Interviewer: What surface does this minibinder cover on its target, the YolD-like protein from Streptobacillus?

Designer: Two helices of the 91-residue binder cover a partly hydrophobic helical face, edged by asparagines and flanked by loops bearing charged residues. Every structure and outcome here is a computed prediction, untested by experiment.

Interviewer: The target sequence is: MDRAKQFMPYSPLKGFYELIHEKEIIPQERMELSEEKYDELNCKINNIKKGDVLKIKWYKEKGYIETLGKVSNIDLETGFIVIIKEKINIEDIVEIEV

The binder starts as: PSLAELKRMQKDLRRMVSETKFVIGVVENNIQNNKAELEEVEEAGDDPELAERIKKTIPGLKKKLKEKKAELITLKAELKIVSEMIDAREQ

Predicted complex (target, then binder):
Amino acid sequence: MDRAKQFMPYSPLKGFYELIHEKEIIPQERMELSEEKYDELNCKINNIKKGDVLKIKWYKEKGYIETLGKVSNIDLETGFIVIIKEKINIEDIVEIEV
Amino acid sequence: PSLAELKRMQKDLRRMVSETKFVIGVVENNIQNNKAELEEVEEAGDDPELAERIKKTIPGLKKKLKEKKAELITLKAELKIVSEMIDAREQ
């Protein structure tokens, strides 16, 4: 398994008191997308061009965020899109609004 | 691993399989787009530097595709193993 595994697996006793005191937020679970949604995203990603203004919903660290901005780079060989200063791996994307 | 851990692993593996299939589709589509563009640029004959850039891009995409297809095979095998372990524990 080549993907980096985050510390997402829940451990009820590990760091329990630190989490209660500092953070009360459990990482959001990743969405399951339909085949139809993946086909839609594939089409949209392959039509994105540098300079396009779009909004991308994607998983960043502990949950989904939306990033709105101008596309500054696209590298499908490496598998990412850059919007402003966010480097977004395509496998983390769940929605694109053009 | 506990049954709960196995079920979490299974859910993660299912997602990774779906995501890897998605990346494969994106790269396949991109390869076809680059091949079509190359054909048009070569037919026009007025931008040999662009044609050369496209030619150099396609092998990298094909390498990525091969790597992702191998990853998909591994993930599917791991998913099968975890699913069989869950089935054995539930009945």

Each variant mutates the best binder so far, the template, and is compared with it. What about p.Arg8Lys + p.Val23Ile? Arg8 has no lasting target contact, while Val23 rests on target Ile90.

Designer: That ranks far lower, and no binding arrangement is reliably predicted. Isoleucine's extra carbon may crowd a snug site, though the two mutations cannot be separated.

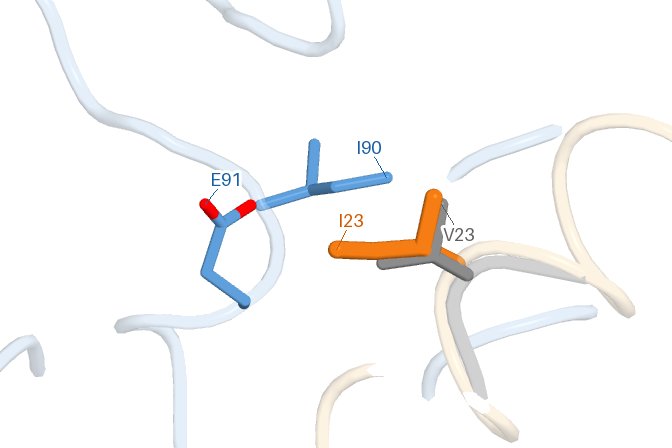
Binder p.Val23Ile near target Ile90 and Glu91, with the old side chain gray, the new one orange and target residues blue. Dashes in these pictures mark polar contacts in a single prediction; the description keeps to bonds found in a majority of the models.

Interviewer: And p.Asn33Asp + p.Leu61Trp? Asn33 grazes target Asn46, and Leu61 lies against target Glu77.

Designer: Predicted affinity is far lower, and the binder's placement becomes uncertain. Tryptophan could be too bulky beside that target loop, or the added negative charge could be unwelcome.

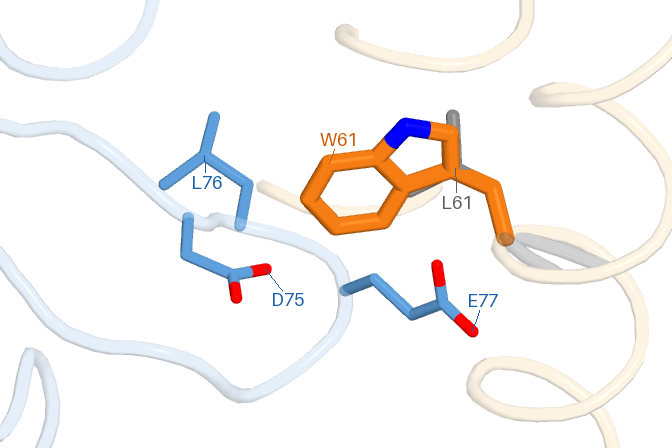
Binder p.Leu61Trp beside target Asp75, Leu76 and Glu77.

Interviewer: In the first helix, Glu19 skims target Arg30, Tyr38 and Glu91, while Val26 nestles among target Asn42, Ile45, Leu76 and Ile90. What does p.Glu19Lys + p.Val26Ile do?

Designer: It is predicted to impair binding severely, leaving no dependable complex. Valine may already fill its pocket, and lysine would bring positive charge near target Arg30. Either could be responsible.

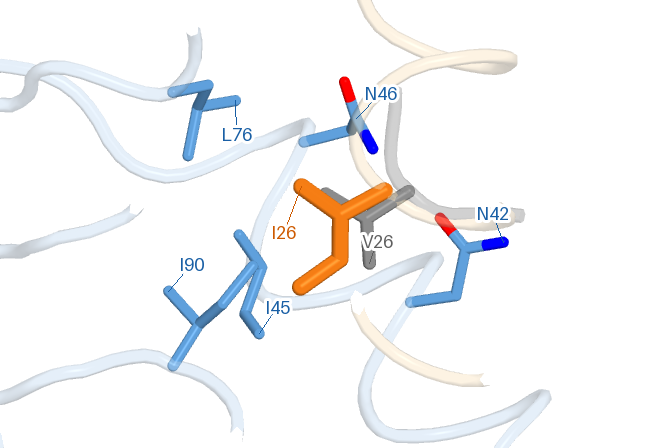
Binder p.Val26Ile among target Asn42, Ile45, Asn46, Leu76 and Ile90.

Interviewer: Binder Arg15 leans on target Arg30, putting two positive charges close together. How does p.Arg15Ile fare?

Designer: The modelled interaction gets much weaker, with no clear docking position. Arginines can stack their flat ends despite their charge, so a short, branched side chain may give up useful packing.

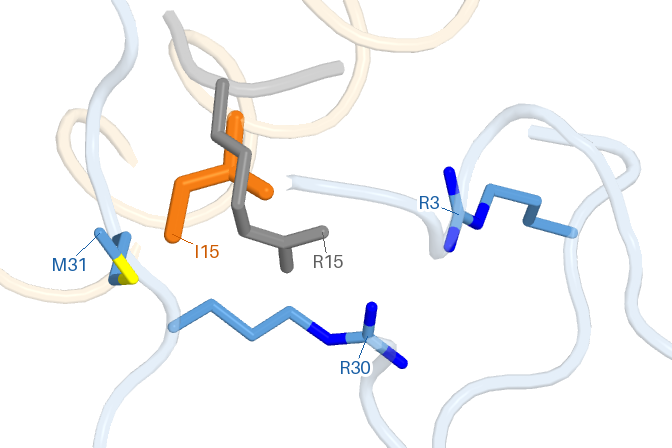
Binder p.Arg15Ile with target Arg3, Arg30 and Met31.

Interviewer: Consider p.Val23Tyr + p.Glu78Phe. Val23 touches target Ile90, and binder Glu78, in the second helix, has no regular partner on the target.

Designer: The pair ranks far lower and cannot be placed with confidence. Both variants that enlarge position 23 fare badly, which suggests limited room, but each carries another mutation.

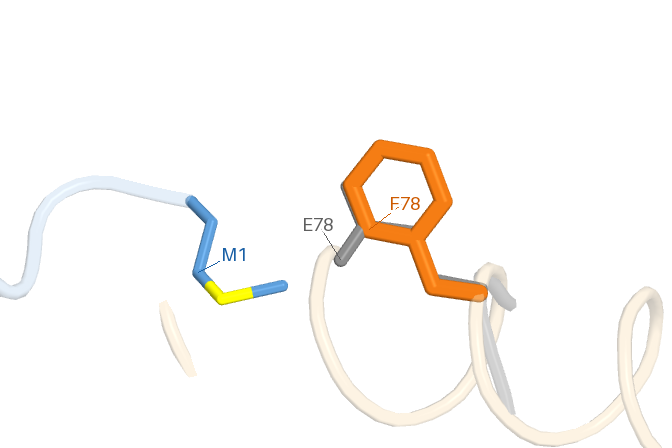
Binder p.Glu78Phe with target Met1.

Interviewer: What about p.Leu61Ser alone, changing the leucine that meets target Glu77?

Designer: It is predicted to diminish binding. Serine hardly reaches Glu77, and binder Asn30 loses a hydrogen bond to target Asn46, although binder Lys11 picks up contact with target Glu32. Leucine probably helps seat the second helix by covering the glutamate's carbon stem.

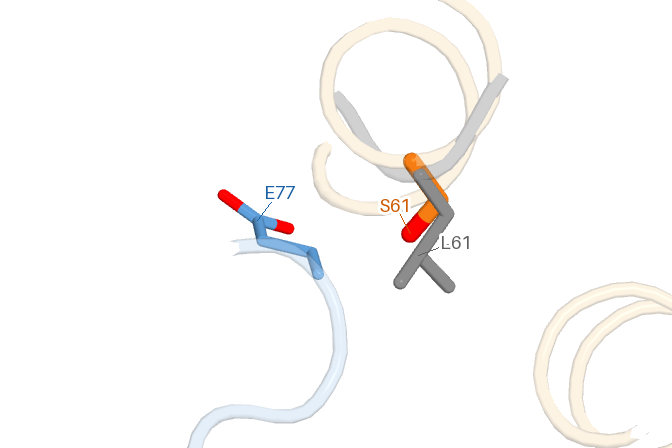
Binder p.Leu61Ser beside target Glu77.

Interviewer: Binder Lys64 also lies on target Glu77, and hydrogen-bonds to the backbone of target Thr78. What happens with p.Lys64Leu?

Designer: Predicted affinity is much lower, and no trustworthy complex emerges. Leucine's side chain cannot make that hydrogen bond and apparently offers too little in exchange.

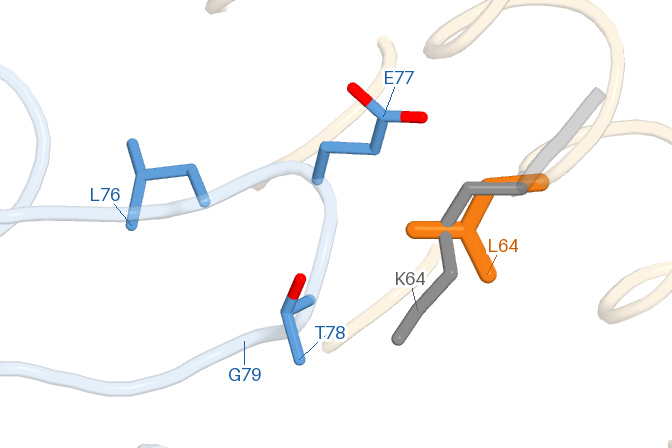
Binder p.Lys64Leu near target Leu76, Glu77, Thr78 and Gly79.

Interviewer: And p.Lys64Phe, replacing the same lysine against the same loop?

Designer: The modelled interaction gets far stronger, and this becomes the template. Phe64 spreads across target Glu77, Thr78 and Gly79. Elsewhere, binder Thr57 meets target Glu77, and binder Lys68 forms a salt bridge with target Glu91. Glycine leaves the loop's backbone accessible, which plausibly suits a flat ring. Given the leucine result, shape seems to matter more than hydrophobicity alone.

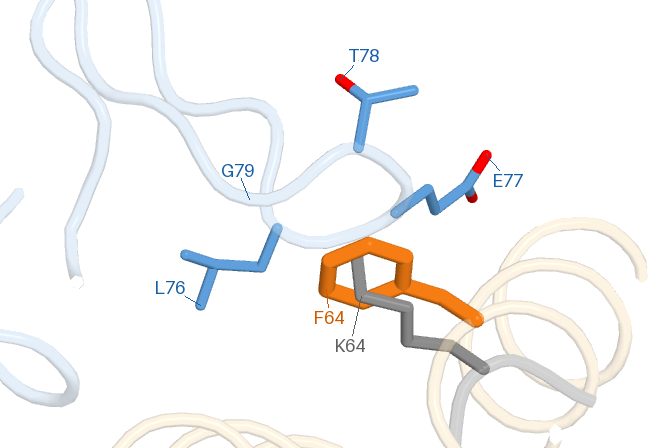
Binder p.Lys64Phe near target Leu76, Glu77, Thr78 and Gly79.

Interviewer: One turn away, binder Gly60 only brushes target Glu77. What does p.Gly60Asn do?

Designer: It ranks about the same, so the template keeps glycine. Asparagine settles against Glu77, and binder Thr57 gains a hydrogen bond to that glutamate. Such polar contacts may merely replace ones with water.

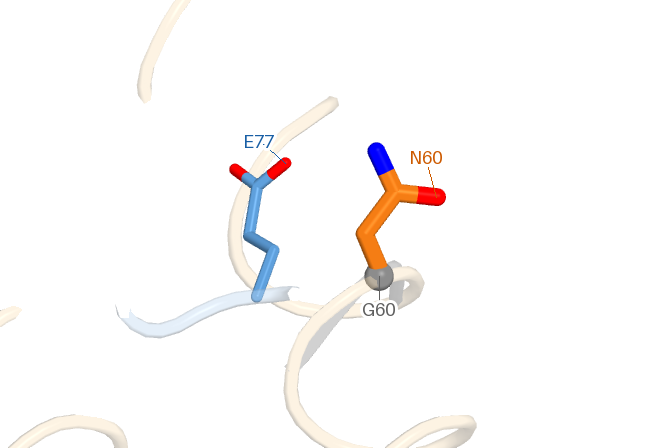
Binder p.Gly60Asn beside target Glu77.

Interviewer: How about p.Phe22Gln + p.Asn29Asp? Phe22 sits against target Tyr38, Leu41, Asn42 and Ile45, and Asn29 hydrogen-bonds to that same Asn42.

Designer: This is predicted to diminish binding sharply, with the binder's position left unresolved. Glutamine seems a poor match for a largely hydrophobic patch, though the aspartate may contribute.

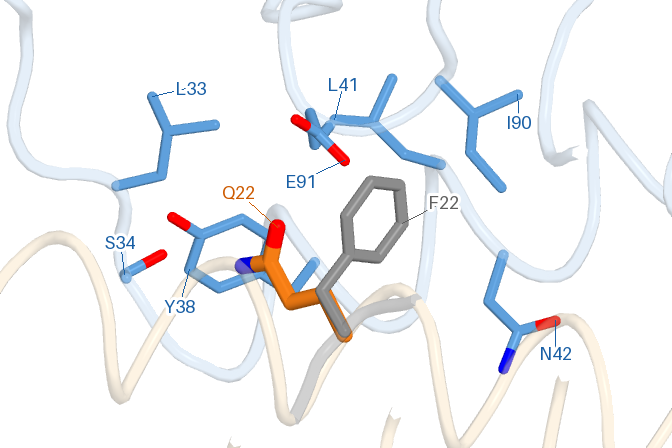
Binder p.Phe22Gln near target Tyr38, Leu41, Asn42, Ile90 and Glu91.

Interviewer: And p.Phe22Met + p.Leu61Phe? Phe22 covers that patch, while Leu61 now touches target Leu76 and Glu77.

Designer: It ranks far lower, without a convincing bound arrangement. Flexible methionine may not replace a ring's broad face, or phenylalanine may be oversized at position 61.

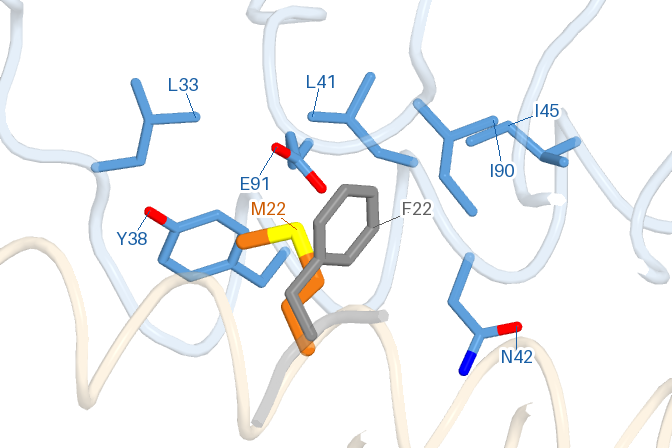
Binder p.Phe22Met near target Tyr38, Leu41, Asn42 and Ile45.

Interviewer: Take p.Asn29Thr + p.Lys63Arg. Asn29 has its hydrogen bond to target Asn42, and Lys63 makes no consistent target contact.

Designer: Predicted affinity is higher, and both mutations join the template. Thr29 keeps the hydrogen bond and also rests against target Asn46, while Arg63 still has no steady partner. Threonine's hydroxyl and methyl groups could serve both asparagines, but no variant isolates its share of the gain.

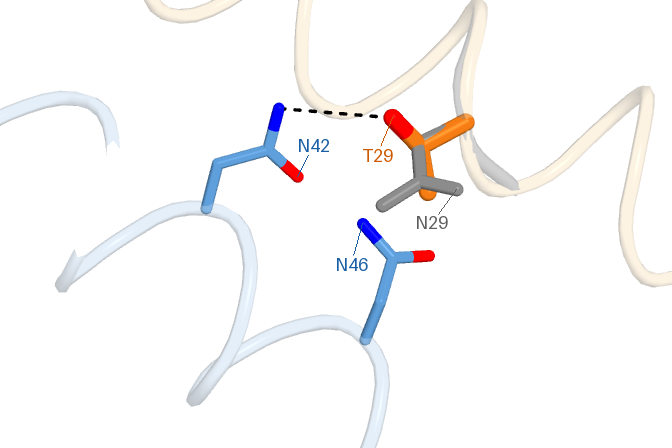
Binder p.Asn29Thr with target Asn42 and Asn46.

Interviewer: Binder Lys11 forms a salt bridge with target Glu29, and binder Arg15 adjoins target Arg30. What comes of p.Lys11Glu + p.Arg15Ser?

Designer: The modelled interaction gets far weaker. Glu11 holds no stable contact, and Ser15 only skims target Arg3, Arg30, Met31 and Glu32. A new salt bridge from binder Glu19 to target Arg30 apparently cannot make up for the lost pairing and packing.

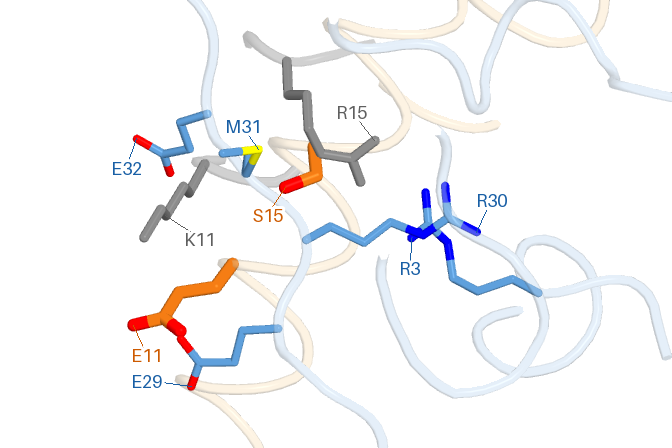
Binder p.Lys11Glu + p.Arg15Ser with target Arg3, Glu29, Arg30, Met31 and Glu32.

Interviewer: What about p.Glu19His? In the template, that glutamate lightly touches target Arg30, Tyr38 and Glu91.

Designer: It ranks lower. Histidine makes the same faint contacts, so they do not explain the drop. Losing a longer-range attraction to target Arg30 is one possibility.

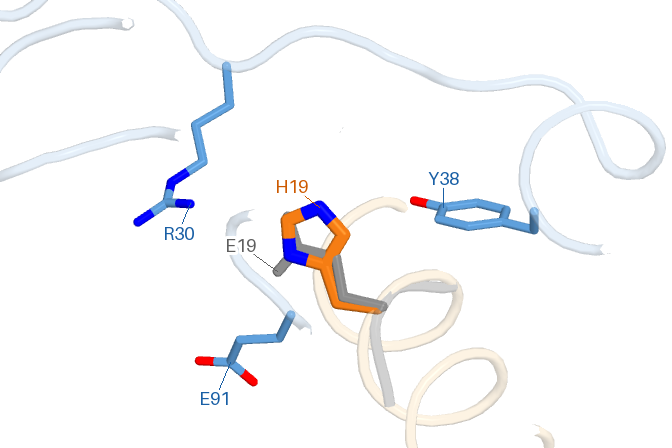
Binder p.Glu19His near target Arg30, Tyr38 and Glu91.

Interviewer: And p.Phe22Tyr + p.Phe64Leu? Phe22 contacts target Tyr38, Leu41, Asn42, Ile45 and Glu91, and Phe64 spans target Glu77 to Gly79.

Designer: Predicted affinity is far lower, and the binder shifts. Tyr22 trades target Asn42 and Glu91 for Ile90, hydrogen-bonding to its backbone, while Leu64 misses target Gly79. Binder Arg15 reaches target Glu32, and binder Glu19 approaches the like-charged target Glu91. Accommodating the hydroxyl may displace the helix, but the reduced loop coverage could matter as much.

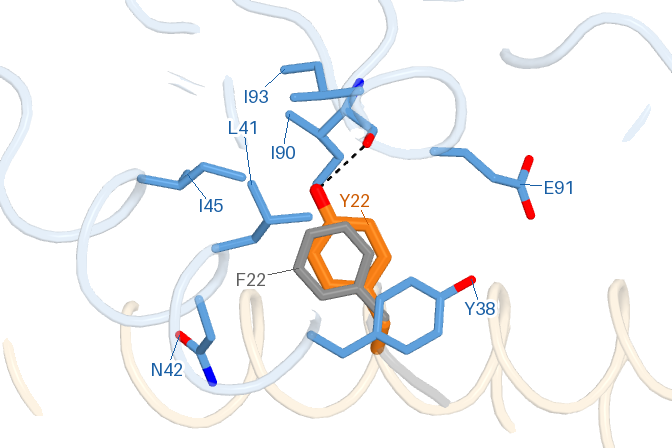
Binder p.Phe22Tyr among target Tyr38, Leu41, Asn42, Ile45, Ile90 and Glu91.

Interviewer: Binder Thr29 hydrogen-bonds to target Asn42 and touches target Asn46. How does p.Thr29Tyr do?

Designer: It is predicted to impair binding greatly. Tyrosine lies against both asparagines but loses the hydrogen bond, probably because its hydroxyl sits too far from the helix.

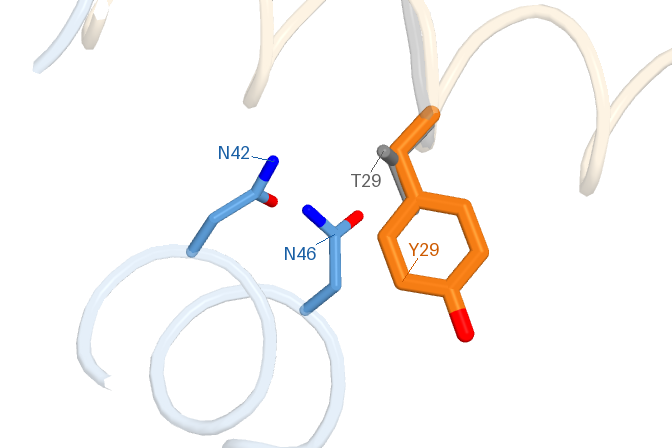
Binder p.Thr29Tyr with target Asn42 and Asn46.

Interviewer: What of p.Arg15Glu, reversing the charge that lies against target Arg30?

Designer: That ranks far lower, and the prediction settles on no reliable complex. Opposite charges might be expected to help, yet every variant replacing Arg15 fares badly. Its length and flat end may outweigh the repulsion.

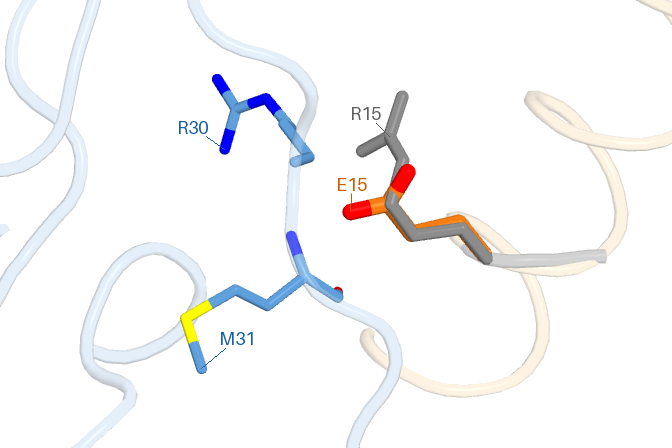
Binder p.Arg15Glu near target Arg30 and Met31.

Interviewer: And p.Gly25Ala + p.Thr29Asp? Both original residues hydrogen-bond to target Asn42, glycine through its backbone, and Thr29 also meets target Asn46.

Designer: The modelled interaction gets weaker. Ala25 loses the backbone bond and just grazes Asn42, while Asp29 keeps its bond but gives up Asn46. Alanine's methyl may hinder close approach, though either loss could count.

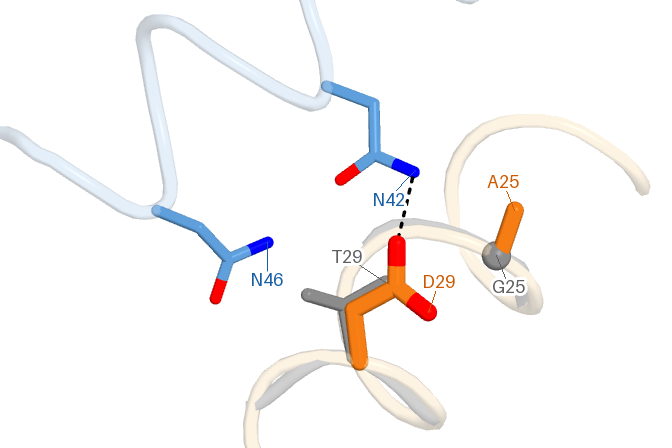
Binder p.Gly25Ala + p.Thr29Asp with target Asn42 and Asn46.

Interviewer: What does p.Phe22Thr do, where the ring sits among target Tyr38, Leu41, Asn42, Ile45 and Glu91?

Designer: Predicted affinity is much lower, with no well-defined placement. Threonine is probably too small to cover this patch, and here the loss traces to position 22 alone.

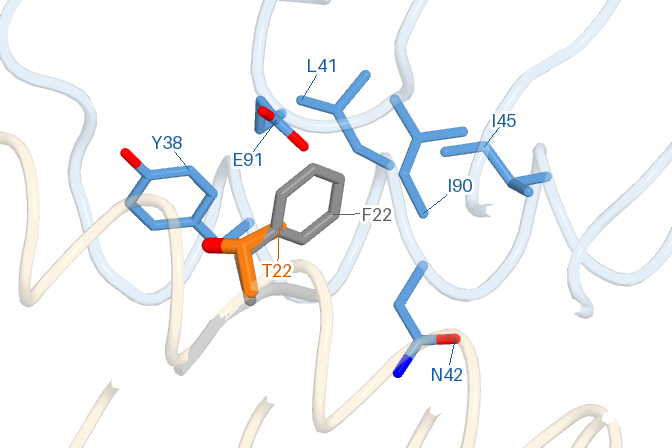
Binder p.Phe22Thr near target Tyr38, Leu41, Asn42, Ile45, Ile90 and Glu91.

Interviewer: Which design ranks highest overall?

Designer: The one carrying p.Asn29Thr + p.Lys63Arg + p.Lys64Phe, which ranks far higher than the start and has a confidently predicted interface. Its sequence is: PSLAELKRMQKDLRRMVSETKFVIGVVETNIQNNKAELEEVEEAGDDPELAERIKKTIPGLKRFLKEKKAELITLKAELKIVSEMIDAREQ

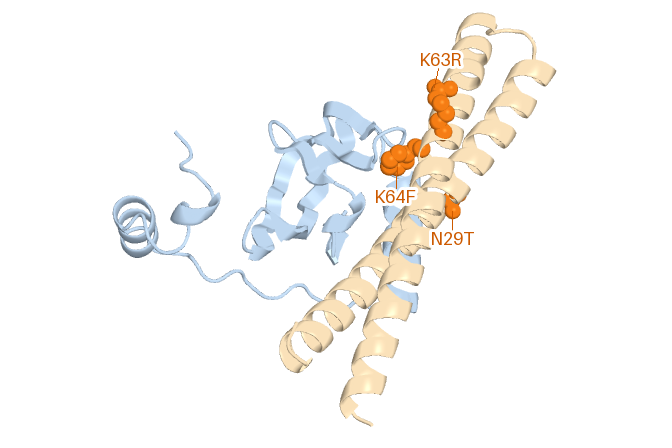
The whole final complex, with the target pale blue, the binder pale orange and side chains that differ from the start as orange spheres.

Interviewer: So what does this target want from a binder?

Designer: The predictions favor two phenylalanines: binder Phe22 on the patch around target Tyr38, Leu41 and Ile45, and binder Phe64 across the target loop from Glu77 to Gly79. Between them, the favored design keeps modest hydrophobic side chains, with Val23 and Val26 against target Ile90 and Leu61 against target Leu76 and Glu77.

Opposite target Asn42 and Asn46, the predictions favor compact hydrogen-bonding partners, namely binder Thr29, Asn30 and the backbone of Gly25. At the charged edge, they favor keeping binder Lys11 by target Glu29, and binder Arg15 and Glu19 near target Arg30.

Single mutations argue against threonine at binder position 22, tyrosine at 29, serine at 61, leucine at 64, and replacing Arg15 simply to relieve like charges. Extra bulk at 23, 25, 26 or 61 also looks unfavorable, though that evidence comes only from paired mutations.